Q: The starting design is an antibody Fv against a Streptomyces RelE/ParE family toxin, from a type II toxin-antitoxin system.

Target: MPVSPKHSPQRAQVAFTPECEPVLRKLSAAELVRLDRALVAISLDPWIGQEKPTRAGHVPLREYIEGSARVIYHVTVLGSVVIVAYLEA

Starting design: VH: QVQLVQSGAEVKKPGASVKVSCKASGYTFTGFRINWVRQAPGQGLEWMGDINPYDGDTQYDKKFQGRVTMTRDTSISTAYMELSRLRSDDTAVYYCARVGGVARRAGSMDVWGQGTTVTVSS VL: DIQMTQSPSFLSASVGDRVTITCRASQGISIWLAWYQQKPEKAPKRLIYAAKVLDSGVPSRFSGSGSGTEFTLTISSLQPEDFATYYCQQGYSDLLTFGQGTKLEIK

Predicted starting complex, target first:
Amino acid sequence: MPVSPKHSPQRAQVAFTPECEPVLRKLSAAELVRLDRALVAISLDPWIGQEKPTRAGHVPLREYIEGSARVIYHVTVLGSVVIVAYLEA
Amino acid sequence: QVQLVQSGAEVKKPGASVKVSCKASGYTFTGFRINWVRQAPGQGLEWMGDINPYDGDTQYDKKFQGRVTMTRDTSISTAYMELSRLRSDDTAVYYCARVGGVARRAGSMDVWGQGTTVTVSS
Amino acid sequence: DIQMTQSPSFLSASVGDRVTITCRASQGISIWLAWYQQKPEKAPKRLIYAAKVLDSGVPSRFSGSGSGTEFTLTISSLQPEDFATYYCQQGYSDLLTFGQGTKLEIK
């Protein structure tokens, strides 16, 4: 059988925990644009963030910083969804 | 350079089906969901559903469930919407649009096709 | 389904006026609201996303505000090219919905 061509890139979906809602509401338009840039980077490569120490067997958290935006998130098992646990911008 | 170009106008009789195409260019087709929105003459915008071009996953508004099928062909960067068992009140302009947000709960349409007029008359 | 209700449905105004259009969601949608402008026989154009972020190329006289269930689009000094129909749209749910529209006409 012929080898299939490489898959086209897919962006992971980004979801937020409820704890992020008050922060999102307070961000200025400029801050939201900066957050969006960070989220685009994470969505294109969910493993881009630096892995933070976790206990064995727990899903690791990752931290991504781009300029003033700081996003703490974890990647679901298949890498198709990332869940933001903390953010500042 | 980001564009969505739709197929031309269609005239159909009640009971027929219509399939509208939406060709994407200027961006990575599989990276963005494609939405279908229609607008009857003099009326507002009505969301019909969407498709993830990467894996073909679809969601349909309940009003169209069972009559609409959304598909894509990644080799030609084209999305399709087929509406069956057409009625006169399906007469509308049908738009495809790309979702621009990356957050699951931030879906909005940053690029729109030019629209395809579908007229259903006896 | 999340219902989106705009008010007013029709608005008559003059060039130079400050115009405010409101959008109410039937349940909380956080900041996940967009505003679109549509001129006759044209596709809609997104003006604002995330309640308050202007798209590239959108004049600064447009602004958006709100969160939760109540949202506002403001045009600070109306120009001739701003006469159009405006729609809000929630992106909170997987099933997107639009407001019924606000037609902005020349007084």

How does it sit?

A: VH loops cover target Ser8 to Arg11, with CDR-H3 reaching strand residues Val14 and Phe16 and helix residues Leu39 and Val40. VL lies against target Phe16 and the stretch from Glu21 to Leu32. Numbering is sequential along each chain. All structures and outcomes here are computed, not measured.

Q: Does VL I31L leave affinity intact?

A: No, predicted affinity drops sharply. VL Ile31, in CDR-L1, rests against target Leu24, Arg25 and Leu32, and with leucine the complex cannot be placed reliably. Both are hydrophobic, so shape probably matters here.

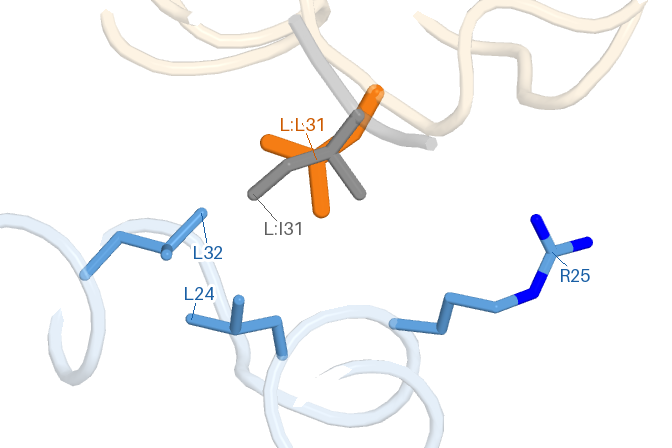
VL I31L near target Leu24, Arg25 and Leu32, with the old side chain gray, the new one orange and target residues blue. Each close-up shows one of several predicted models, with close polar atoms joined by dashes; the text goes by what most predictions agree on, which may be fewer bonds.

Q: Would VH R104I bind any differently from the start?

A: Yes, more strongly in the prediction. This CDR-H3 position trades a backbone hydrogen bond with target Val14 for packing and a backbone hydrogen bond at Asp36. The binder shifts, and VH Arg105 forms a salt bridge with that aspartate, which may contribute. This becomes the working design.

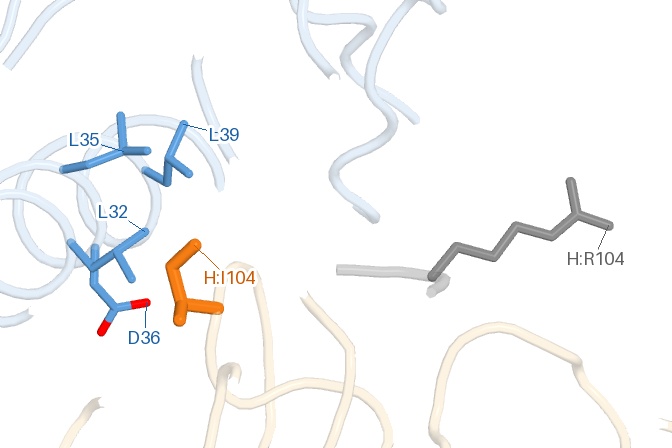
VH R104I near target Leu35, Asp36 and Leu39, with the old binder overlaid on the new pose.

Q: Does VH G101S + VH A103V + VL S30I leave binding intact?

A: Yes, and predicted binding improves. VH Val103 meets target Val14 and Phe16, whereas alanine lay against Leu39. VL Ile30 replaces a hydrogen bond to target Glu21 with packing against Glu21 and Arg25. VH Ser101 makes no lasting contact.

The binder shifts again, giving up those Asp36 contacts, while VH Val102 hydrogen-bonds backbone to backbone with target Val14. Better hydrophobic coverage plausibly helps, though no single mutation can be credited. All three carry forward.

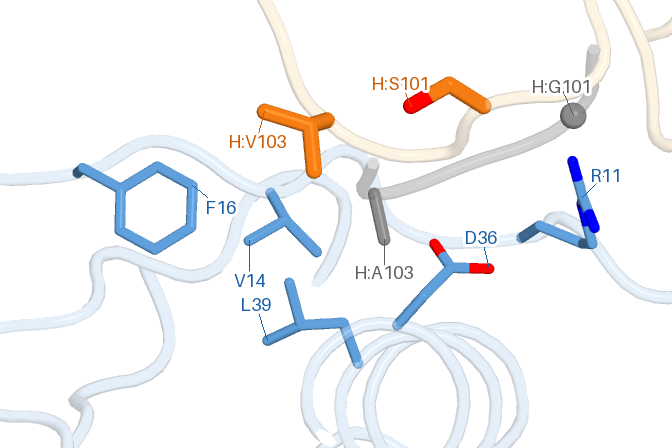
VH A103V + G101S near target Arg11, Val14, Phe16 and Leu39.

Q: How does predicted affinity change with VH G31Y + F32H?

A: It rises. In CDR-H1, VH Gly31 only grazes target Arg11, but tyrosine spreads across Pro9, Arg11 and Leu44. VH His32 hydrogen-bonds to that arginine, where phenylalanine simply packed, and VH Tyr54 picks up target Pro5. The added surface, the polar partner or both could be responsible. Both mutations join the working design.

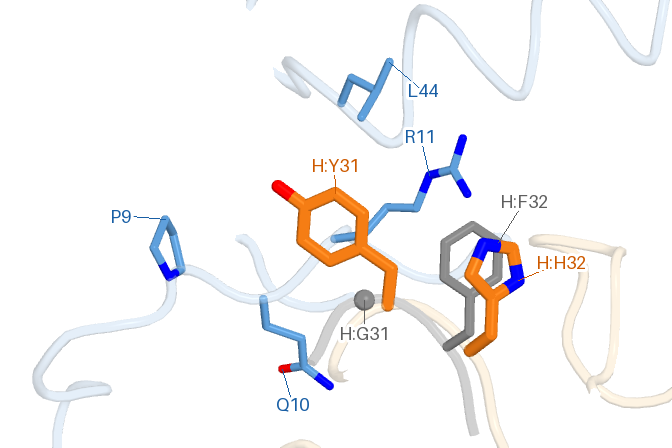
VH G31Y + F32H near target Pro9, Arg11 and Leu44.

Q: Does VL W32F hold the target more firmly than the working design?

A: No, far less firmly, as modelled. Either ring in this CDR-L1 position touches target Phe16, but VH Val102 loses its backbone bond to target Val14 and its contact with Ser43, despite new CDR-H3 contacts elsewhere. The larger tryptophan may help seat that loop, and it stays.

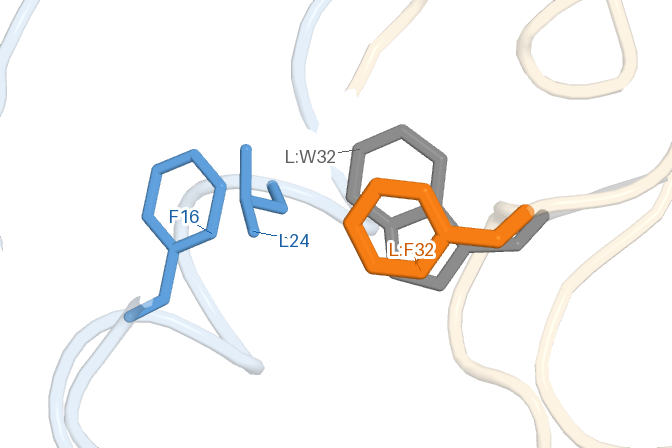
VL W32F near target Phe16 and Leu24.

Q: True or false: VH Y31L + VH Y54H + VL K52S binds less tightly than the working design.

A: True, it is predicted to bind less tightly. VH Leu31 and His54 add hydrogen bonds along target Ser8 to Arg11. However, VL Lys52 in CDR-L2 bonds to the backbone of target Leu27 and lies along Ser28, Ala29 and Leu32, a patch the short serine scarcely reaches. VH Val102 also lets go of target Val14. These losses may outweigh the gains, and the mutant is set aside.

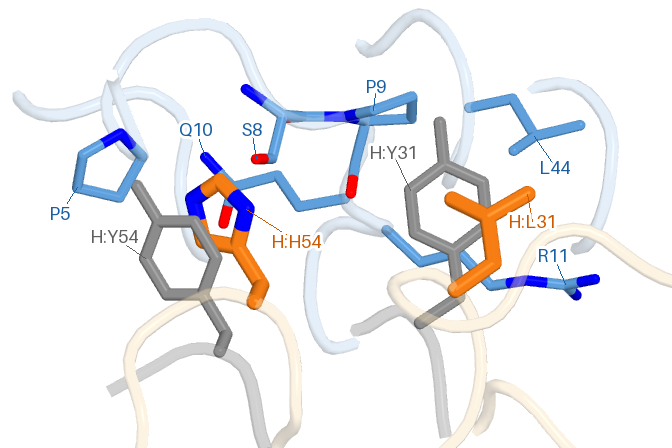
VH Y54H + Y31L near target Ser8, Pro9, Gln10 and Arg11.

Q: Does VH N52L leave affinity intact?

A: No, computed affinity drops steeply. VH Asn52, in CDR-H2, has no stable target contact, and leucine merely brushes target Gln10. VH Tyr54 loses target Pro5, but the contacts do not explain so large a drop.

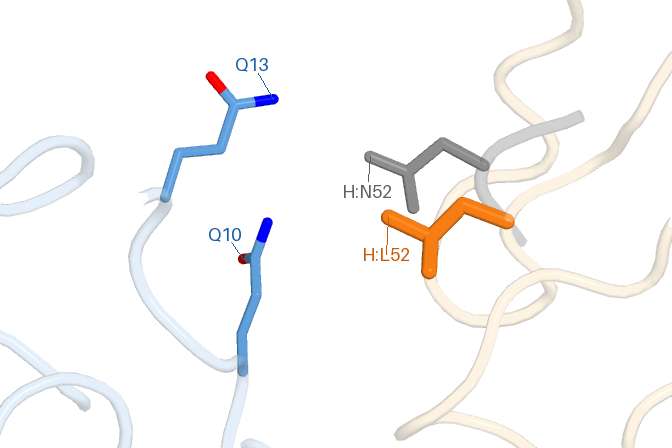
VH N52L near target Gln10 and Gln13.

Q: Would VH Y31Q + VL I31E bind any differently?

A: Yes, much more weakly by prediction, with no dependable bound arrangement. Glutamine removes the ring covering target Pro9, Arg11 and Leu44, while glutamate would bring a charge beside Leu24 and Leu32. Either could be costly.

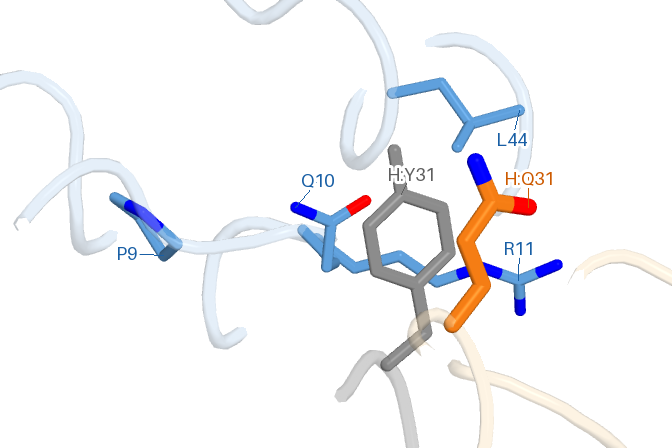
VH Y31Q near target Pro9, Arg11 and Leu44.

Q: Does VL D94E leave binding intact?

A: Yes, predicted binding is essentially untouched. Neither acidic residue at this CDR-L3 position engages the target consistently. VH Tyr54 loses target Pro5 here too, suggesting that contact matters little. The working design keeps aspartate.

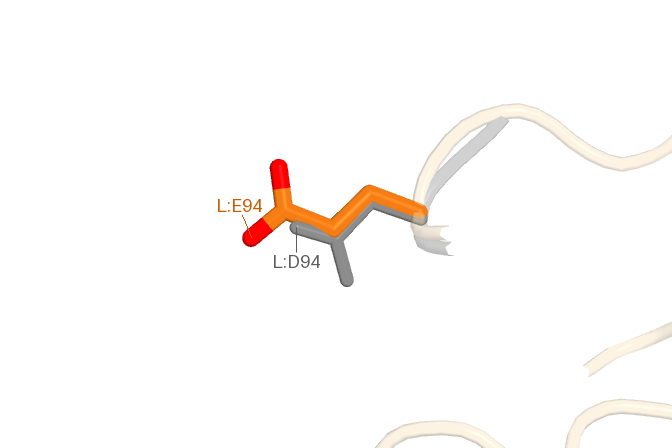
VL D94E, with no target residue close enough to draw.

Q: Describe the change in predicted affinity from VH Y54V + V102F.

A: It falls a long way. VH Val102 nestles among target Arg11, Val14, Leu39 and Ser43, whereas phenylalanine meets Val40 instead. The binder shifts, and the backbone bonds that VH Val102 and Ile104 make with target Val14 disappear. The ring may be too bulky, although VH position 54 changes too, exchanging target Pro5 for Pro9.

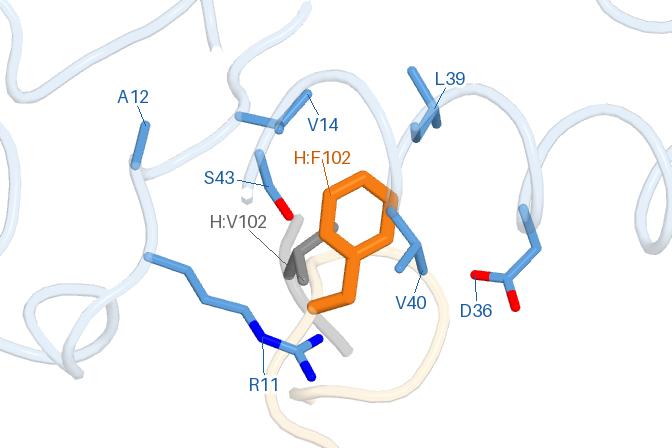
VH V102F near target Val14, Leu39, Val40 and Ser43.

Q: Is the target held more firmly with VH V102P + VL W32F?

A: No, far less firmly in the prediction. VH Pro102 keeps target Arg11 and Ser43 but loses Val14 and Leu39. Proline has no backbone NH to donate, which could hinder strand pairing. VL Phe32 still touches target Phe16, but that mutation is very damaging alone, so proline's share is unclear.

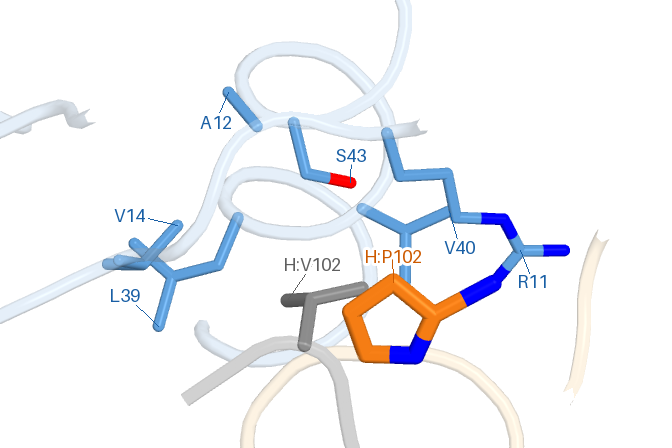
VH V102P near target Arg11, Val14, Leu39 and Ser43.

Q: True or false: VH Y31E + S101V + V103L binds less tightly.

A: True, much less tightly, as computed. VH Glu31 exchanges tyrosine's broad packing for a salt bridge with target Arg11, which VH Val101 also touches. VH position 103 leaves target Val14 and Phe16 for Asp36 as the binder shifts. Backbone pairing with target Val14 is lost, and the new contacts apparently cannot compensate.

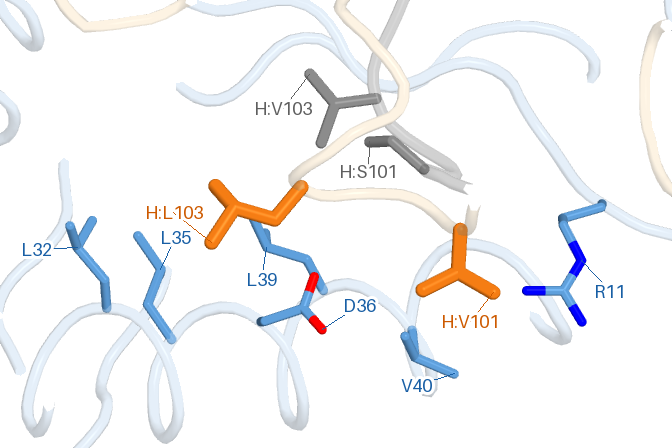
VH V103L + S101V near target Arg11, Asp36 and Leu39, with the old binder overlaid on the new pose.

Q: Does VH Y31S + V103L + I104R preserve affinity?

A: No, predicted affinity drops greatly. VH Ser31 hardly reaches target Pro9 and Arg11, and VH Leu103 swaps target Val14 for Leu39. VH Arg104 only skims target Val14, where isoleucine packed and bonded, and VH Val102 loses its backbone bond there. A looser fit on both loop and strand is the likely cause.

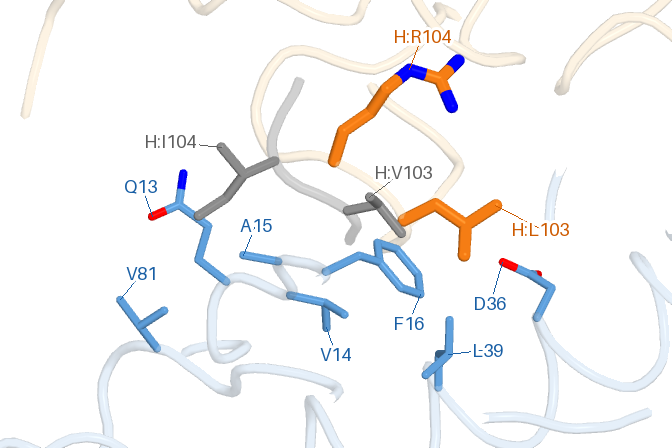
VH I104R + V103L near target Gln13, Val14, Phe16 and Leu39.

Q: Would VH Y31W + VL I30T + VL I31V bind any differently?

A: Yes, it is expected to bind far more weakly. VH Trp31 keeps tyrosine's partners and adds a hydrogen bond to the backbone of target Pro9. VL Thr30 trades target Arg25 for Leu24, while VL Val31 retains target Arg25 but loses Leu24 and Leu32. That lost hydrophobic packing is a plausible cause, though it is not isolated.

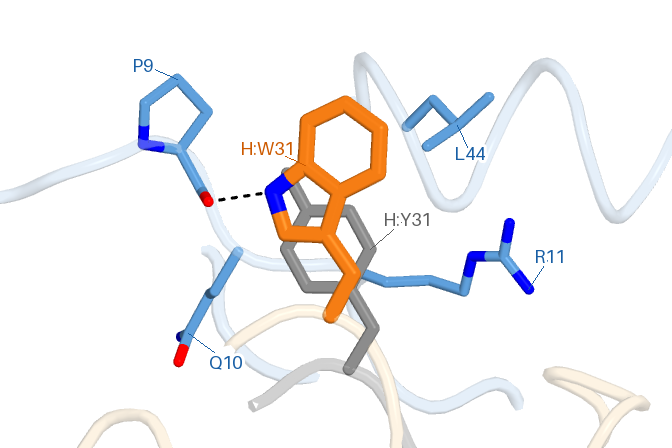
VH Y31W near target Pro9, Gln10, Arg11 and Leu44.

Q: Does VH V103L + I104F leave binding intact?

A: No, it severely impairs predicted binding. VH Leu103 still meets target Val14 and Phe16, but VH Phe104 leaves target Gln13 and Val14 for a largely hydrophobic patch including Phe16, Leu24, Leu32 and Leu35. Backbone pairing with target Val14 disappears, and the broader packing seems a poor substitute.

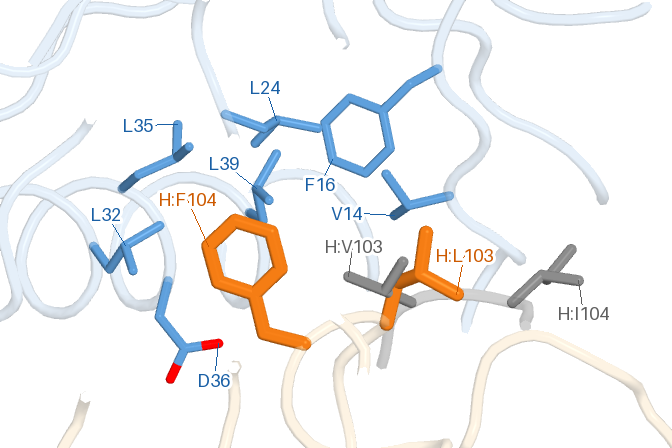
VH I104F + V103L near target Val14, Phe16, Leu32 and Leu35, with the old binder overlaid on the new pose.

Q: Which design comes out best overall?

A: The one carrying VH G31Y + F32H + G101S + A103V + R104I and VL S30I. It is predicted to bind far better than the start, with a confidently modelled interface.

Final design: VH: QVQLVQSGAEVKKPGASVKVSCKASGYTFTYHRINWVRQAPGQGLEWMGDINPYDGDTQYDKKFQGRVTMTRDTSISTAYMELSRLRSDDTAVYYCARVGSVVIRAGSMDVWGQGTTVTVSS VL: DIQMTQSPSFLSASVGDRVTITCRASQGIIIWLAWYQQKPEKAPKRLIYAAKVLDSGVPSRFSGSGSGTEFTLTISSLQPEDFATYYCQQGYSDLLTFGQGTKLEIK

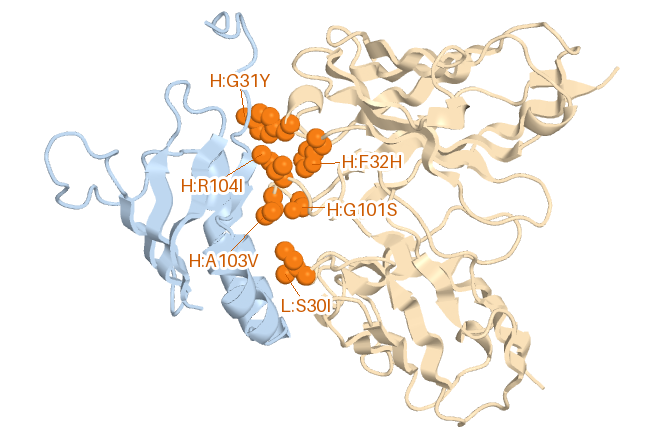
The final complex, with the target pale blue, the binder pale orange and side chains that differ from the start as orange spheres.

Q: What does this target want from a binder?

A: The predictions favor beta-branched hydrophobic residues in CDR-H3: VH Val102 and Ile104 pairing with the backbone of target Val14, and VH Val103 against target Val14 and Phe16. Around target Arg11, they favor the broad ring of VH Tyr31 together with hydrogen-bonding VH His32. Along target Glu21 to Leu32, they favor nonpolar VL Ile30, Ile31 and Val53 and the long VL Lys52, with VL Trp32 on target Phe16.

The clearest things to avoid are VL I31L, VL W32F and VH N52L, each costly alone. Larger or differently shaped residues at VH 102 to 104 also fare badly against the final design, though only seen in combinations. Extra contacts appear not to pay when they displace the pairing with target Val14.